# Tuning an antibody against a Lentilactobacillus LSM protein

The target was an LSM domain-containing protein from Lentilactobacillus, possibly a single domain of it. The site spanned a helix, neighbouring strands and their loops, and the binder was an antibody Fv.

Target: MTTTSSQFISVLMKAFLHKQMVSVELTDSHLSGSVIGIRDSQLFLQTLDKQITKIPLDQIKSAKVL

Starting antibody: VH: EVKLEESGGGLVQPGGSMKLSCATSGFTNDFHFMDWVRQSPEKGLEWVAEIQSSKLDSATYYAESVKGRFTISRDDSKRRVYLQMNTLRAEDTGIYYCTGTFLDYMTILYWGQGTLVTVSA VL: DVVMTQTPLSLPVSLGNQASISCRSSQSLLEDDDYLGIHWYLQKPGQSPKLLIYKASDRFSGVPDRFSGSGSGTDFTLKISRVEAEDLGVYFCSQGFELPITFGSGTKLEIK

In silico complex, binder last:
Amino acid sequence: MTTTSSQFISVLMKAFLHKQMVSVELTDSHLSGSVIGIRDSQLFLQTLDKQITKIPLDQIKSAKVL
Amino acid sequence: EVKLEESGGGLVQPGGSMKLSCATSGFTNDFHFMDWVRQSPEKGLEWVAEIQSSKLDSATYYAESVKGRFTISRDDSKRRVYLQMNTLRAEDTGIYYCTGTFLDYMTILYWGQGTLVTVSA
Amino acid sequence: DVVMTQTPLSLPVSLGNQASISCRSSQSLLEDDDYLGIHWYLQKPGQSPKLLIYKASDRFSGVPDRFSGSGSGTDFTLKISRVEAEDLGVYFCSQGFELPITFGSGTKLEIK
Repeated sequence: MTTTSSQFISVLMKAFLHKQMVSVELTDSHLSGSVIGIRDSQLFLQTLDKQITKIPLDQIKSAKVL
Repeated sequence: EVKLEESGGGLVQPGGSMKLSCATSGFTNDFHFMDWVRQSPEKGLEWVAEIQSSKLDSATYYAESVKGRFTISRDDSKRRVYLQMNTLRAEDTGIYYCTGTFLDYMTILYWGQGTLVTVSA
Repeated sequence: DVVMTQTPLSLPVSLGNQASISCRSSQSLLEDDDYLGIHWYLQKPGQSPKLLIYKASDRFSGVPDRFSGSGSGTDFTLKISRVEAEDLGVYFCSQGFELPITFGSGTKLEIK
């Protein structure tokens, strides 16, 4: 539940700091991109097409650095 | 020089309405986030509302204490952000700051000088 | 909501001495050294707040190196190594990791 999402927030914060690409798993989908912000209870992910996707942090099931 | 200038504050009776305006200048890119934050002796600094840039779908967010009463909006052609305040209460009294920031900073970067709103009979 | 608790509320200090201000969040926002969601502001008398430290330890442009921020988990500290008269005012910590954005109640730094 909430403990699972908090463990992946640290991975996302480190990727933000180091300008790394990530892969995030959501309930019904899977997204990859650069972490360009973490705030307002959201992850801001920039995909290769330069679009910015906002993902609520509590919807993230897993995250890994690519 | 980056500047944020608030206007529109003043004295208003409980139940009344007031519209605050914030003019932005001195930078080449629009802020990703613009927020209103108010300050009172009783509650200190209190976040009120946020509007995000058009690149972030112009999303808006409100503190629970103001939902349904306040509306944040923007006019990019005029480089202005507004706060429409309806059904004002004594507890809304305070100095209202317009603020701005970008994604990379994770926090408020610039604050205006503030405009005083007094809600009193 | 994340509650930010500052101590002390008032901090009298002699010029040239070190000052240390503490901020504690009501919940852990991260578990390691890379937490970046705590920020510090100074409000000088008659002025609006101004950013000092963001991402826990990064000094904003023009902020002297006598200001430093540190901490992890729920406990964060702002240090001023040699207090000068221009440093007097109210210091606020803040988090914006979660909505609503929240602020500490402030620490007034004043001359002893």

All structures and binding outcomes here were computed, with no experimental measurements behind them. H: and L: mark the antibody's heavy and light chains, each numbered sequentially, and unprefixed residues belong to the target. Each round mutated the current lead, initially the starting antibody, and was judged against it.

## The strands and the D40 loop

In round 1, L:L99R seemed, by prediction, to diminish affinity. The leucine had rested against D40 and made a backbone hydrogen bond to S41. The variant could not be placed reliably, so the cause was unclear, though a long cation may have sat poorly so near R39.

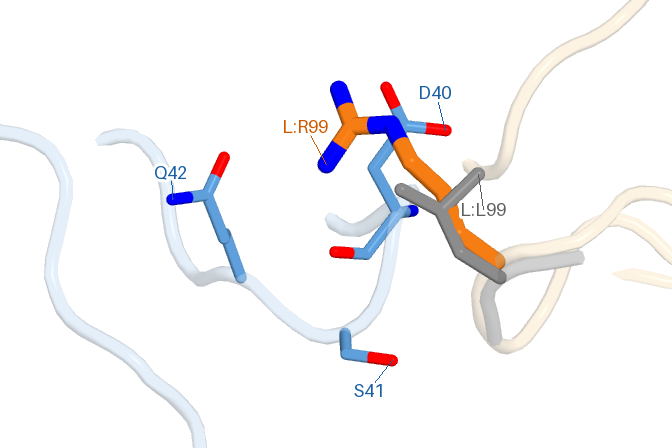
L:L99R near D40, S41 and Q42, overlaid on the earlier pose, with the old side chain gray, the new one orange and target residues blue. Dashes in these pictures mark polar contacts in a single prediction; the text follows the consensus of the predictions, so the two can differ.

Given H:Q52E in round 2, the antibody was predicted to bind better, and this variant became the current lead. The glutamine's hydrogen bond to K54 gave way to packing and a salt bridge, and H:D57 also paired with K54. An acid of similar size probably suited the lysine's positive charge.

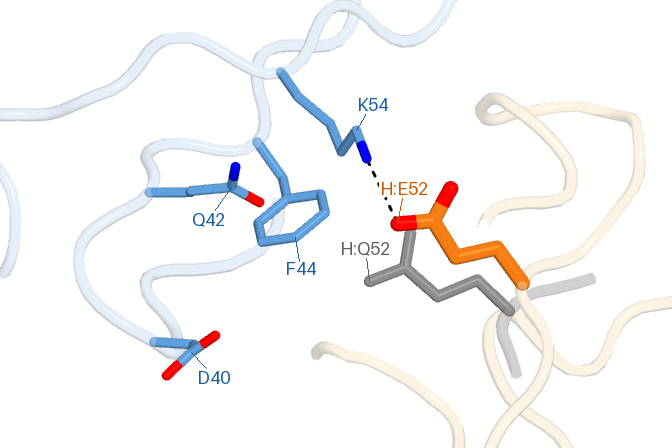
H:Q52E with D40, Q42, F44 and K54.

The round 3 variant, H:E50W with H:L56E, bound far less tightly in the model and had no dependable pose. H:E50 had formed a salt bridge with R39, while H:L56 had lain against F44 and I52. Removing the charge partner or putting an acid on a greasy patch could each have been responsible.

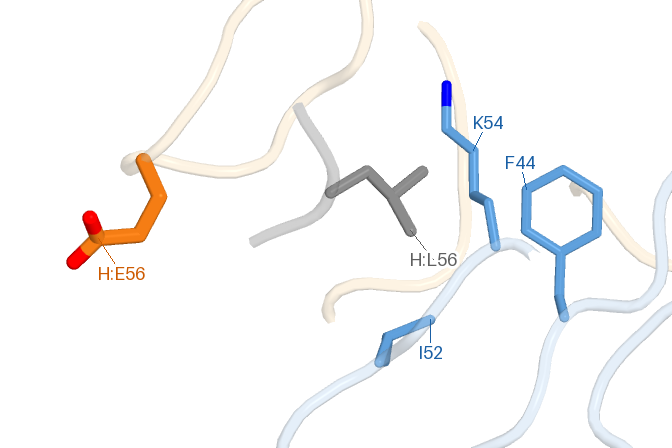
H:L56E near F44, I52 and K54, overlaid on the earlier pose.

With H:F33Y in place in round 4, predicted binding was much weaker. The phenylalanine had touched R39 and F44, but the tyrosine kept only R39. Apparently this spot had no room or partner for a hydroxyl.

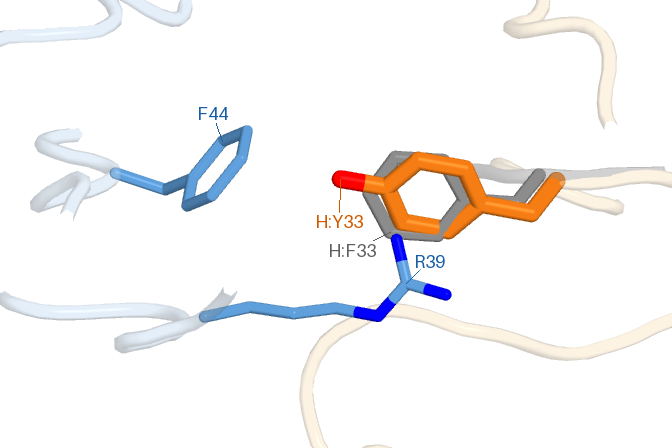
H:F33Y with R39 and F44.

In round 5, H:L103F appeared to cut computed affinity sharply. The leucine had nestled against I36, G37 and F44, whereas the variant found no convincing placement. A rigid ring was perhaps too bulky here, although equally nonpolar.

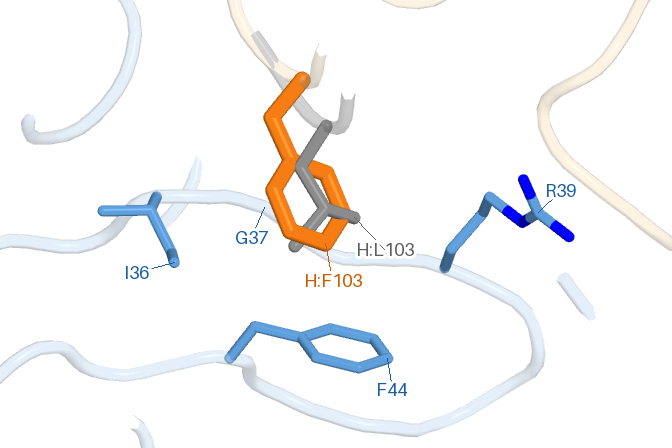
H:L103F with I36, G37, R39 and F44.

## The rim of the site

Given H:D57S and L:L36F in round 6, the antibody was expected to bind no differently, and neither was kept. The serine replaced a salt bridge to K54 with a hydrogen bond, and the phenylalanine lost the leucine's contact with L17. Both original contacts looked dispensable, unless opposing effects had cancelled.

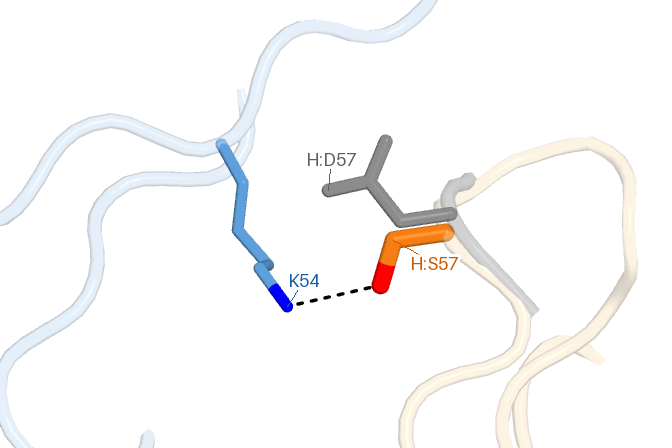
H:D57S with K54.

Round 7's L:L29A variant was predicted to bind less tightly. The leucine's contact with M1 disappeared, as did that of L:E98 and a backbone hydrogen bond from L:G96 to R39. The leucine may also have braced its own loop, which the smaller alanine could not.

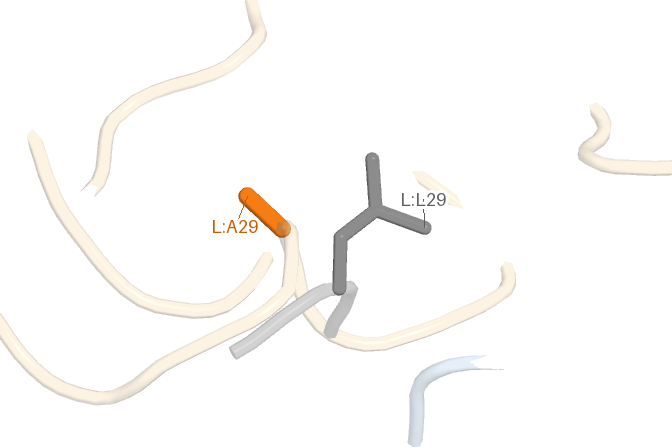
L:L29A, with the old binder overlaid on the new pose and no target residue close enough to draw.

With L:Q27S in round 8, modelled binding was about the same, and the current lead stayed. Both this position and L:E98 let go of M1. The target's N-terminus thus seemed to offer little, which favored an indirect explanation for round 7.

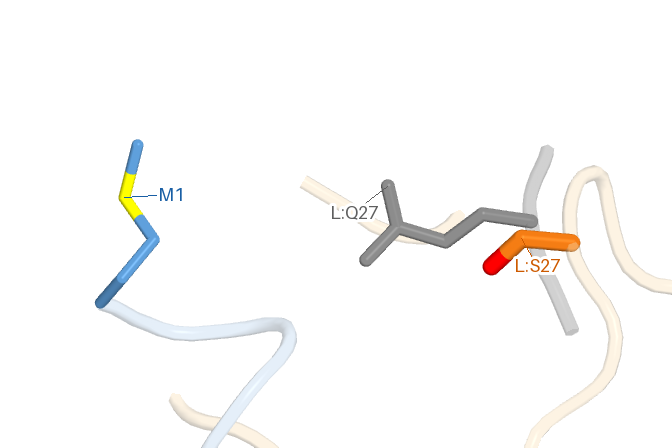
L:Q27S with M1.

## The heavy-chain loops and their light-chain neighbours

In round 9, H:M106F seemed to lower predicted affinity steeply. The methionine had leaned on F16 in the helix, but the phenylalanine lay against G37, I38 and R39 instead. H:L103 lost G37 and L:L30 lost I9, suggesting that the ring had unsettled the surrounding fit.

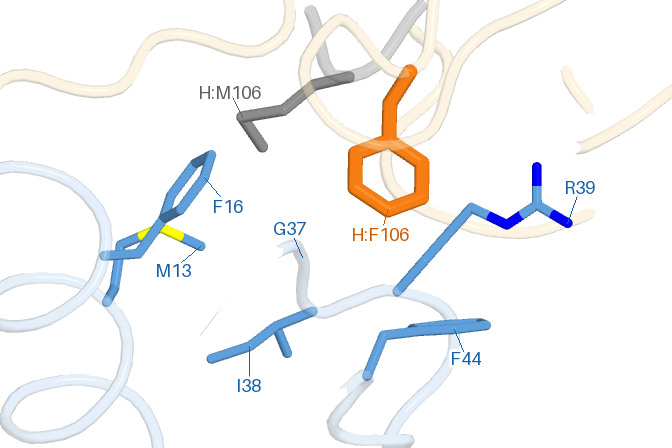
H:M106F with M13, F16, G37, I38, R39 and F44.

Once given H:L56I in round 10, the antibody was predicted to bind better, and this became the current lead. The isoleucine kept F44 and I52 and also reached K54, while H:K55 gained a hydrogen bond to I52, backbone to backbone. Branching nearer the main chain may have settled the loop against the strand.

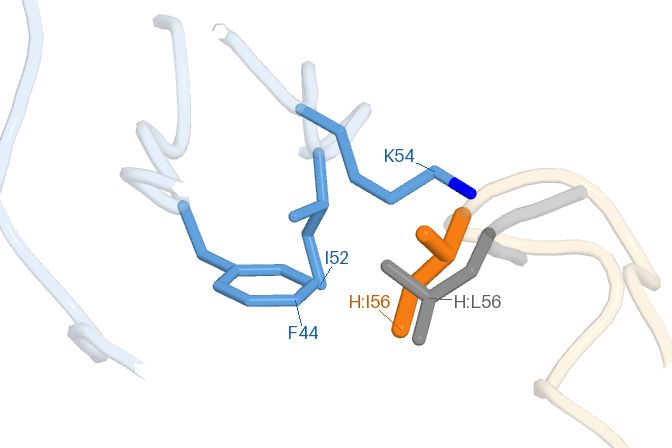
H:L56I with F44, I52 and K54.

The round 11 variant, carrying L:D32P and L:L99Q, bound less tightly by calculation. The proline only grazed S10, to which the aspartate had hydrogen bonded. The glutamine kept the leucine's contacts with D40 but lost R39. Either loss could have mattered, though both replacements tried at L:L99 were consistent with a preference for a nonpolar side chain.

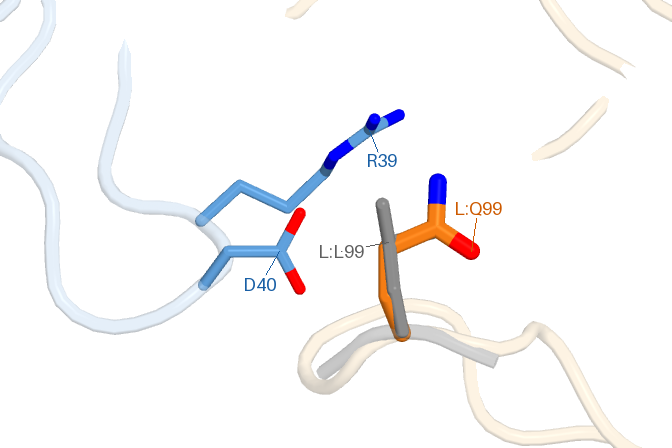
L:L99Q with R39 and D40.

With H:I56W and L:S28Y in round 12, predicted binding was weaker. The tryptophan touched the same residues as the isoleucine, but the backbone bond between H:K55 and I52 vanished, perhaps because the large ring displaced the loop. The tyrosine merely brushed M1, where the serine had made no lasting contact. Their separate effects remained unknown.

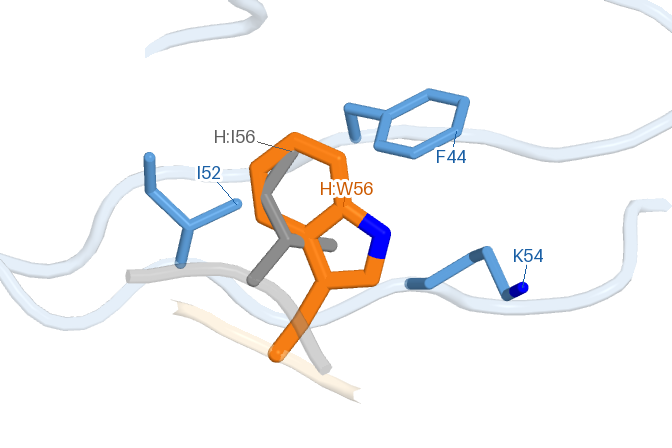
H:I56W with F44, I52 and K54.

## The helix face and adjoining strands

In round 13, H:S54P with L:D33Y seemed to enhance modelled affinity, and both entered the current lead. The proline, like the serine, only skimmed Q51. The tyrosine lay across I9, S10 and M13, where the aspartate had made no stable contact, and L:L36 and L:K55 gained contact with F16. Covering the largely nonpolar helix face was a plausible cause, but the proline might also have helped by stiffening its loop.

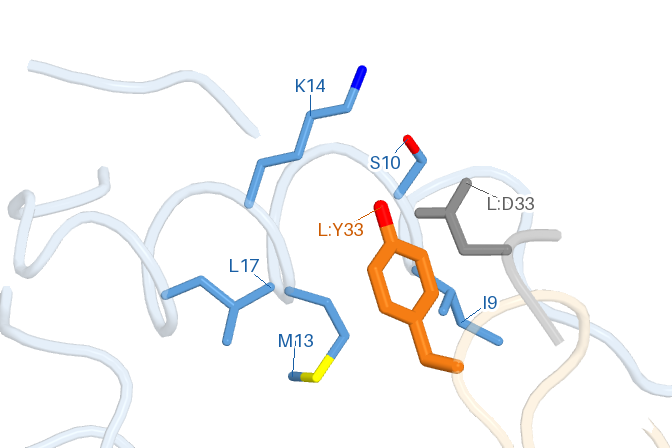
L:D33Y with I9, S10, M13, K14 and L17, the old binder overlaid on the new pose.

Given H:M106F again in round 14, the antibody was expected to bind no differently, and the methionine was retained. This time the ring held on to F16 and added G37, though L:L36 and L:K55 lost F16. The contrast with round 9 suggested that the intervening mutations had changed what this position could accommodate.

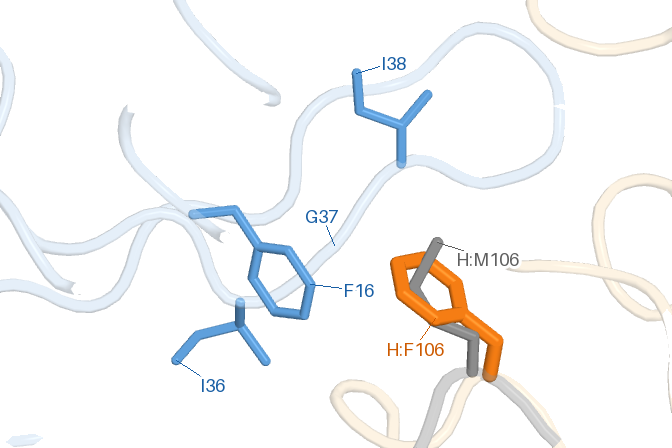
H:M106F with F16, I36, G37 and I38.

Round 15's variant, H:I56L with L:G96D, was predicted to bind less tightly. Restoring leucine removed its position's contact with K54 and the H:K55 backbone bond, mirroring round 10. The aspartate, like the glycine, hardly met R39 and formed no salt bridge. The reversion was a likely contributor, though the aspartate could have shared the cost.

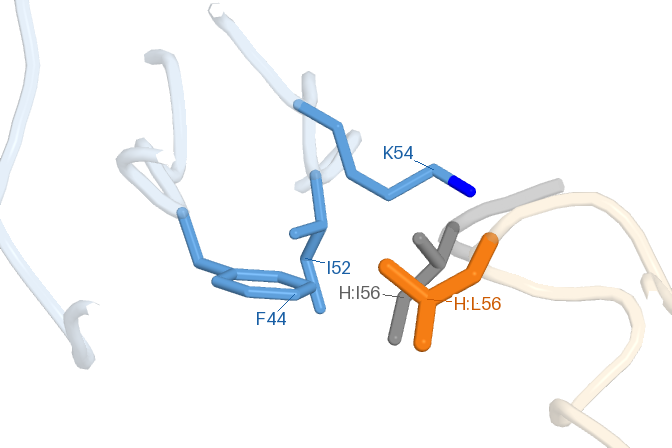
H:I56L with F44, I52 and K54.

With H:D104E in round 16, computed binding was about the same, so the aspartate stayed. Either acid only brushed F16 and I36, nonpolar residues that offered no charge partner. L:E31 and L:Y33 lost contact with I9 at no evident cost.

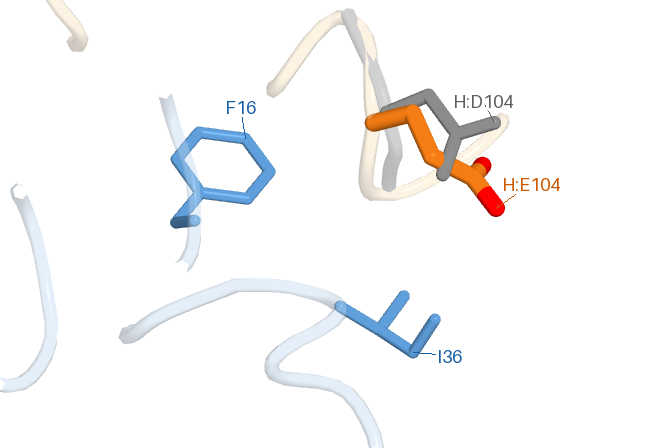
H:D104E with F16 and I36.

## The complete interface

The best design was the round 13 lead, carrying H:Q52E, H:S54P, H:L56I and L:D33Y. It was predicted to bind far better than the starting antibody, with a confidently modelled interface.

Final antibody: VH: EVKLEESGGGLVQPGGSMKLSCATSGFTNDFHFMDWVRQSPEKGLEWVAEIESPKIDSATYYAESVKGRFTISRDDSKRRVYLQMNTLRAEDTGIYYCTGTFLDYMTILYWGQGTLVTVSA VL: DVVMTQTPLSLPVSLGNQASISCRSSQSLLEDYDYLGIHWYLQKPGQSPKLLIYKASDRFSGVPDRFSGSGSGTDFTLKISRVEAEDLGVYFCSQGFELPITFGSGTKLEIK

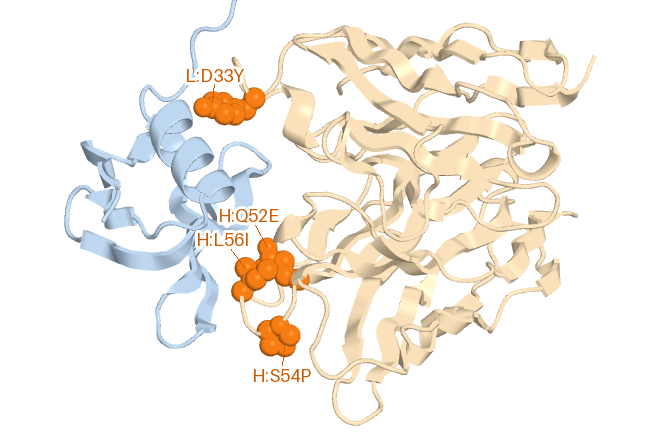
The whole final complex, with the target pale blue, the antibody pale orange and side chains that differ from the start as orange spheres.

On the strands, the predictions favored closely fitted nonpolar side chains around F44: phenylalanine at H:33, leucine at H:103 and isoleucine at H:56, beside a backbone bond to I52. They favored glutamate at H:52 opposite K54, and keeping H:E50 opposite R39, although the latter was never changed alone.

On the helix, they favored covering I9, M13 and F16 with L:L30, L:Y33, L:L36 and H:M106, with the tyrosine tested only alongside H:P54. At the D40 loop, L:F97 and L:L99 supplied backbone hydrogen bonds, and leucine was preferred at L:99.

The predictions argued against extra bulk or polarity around F44, arginine at L:99 and shrinking L:L29. Contacts with M1 appeared to be worth little, and phenylalanine at H:106 was at best neutral.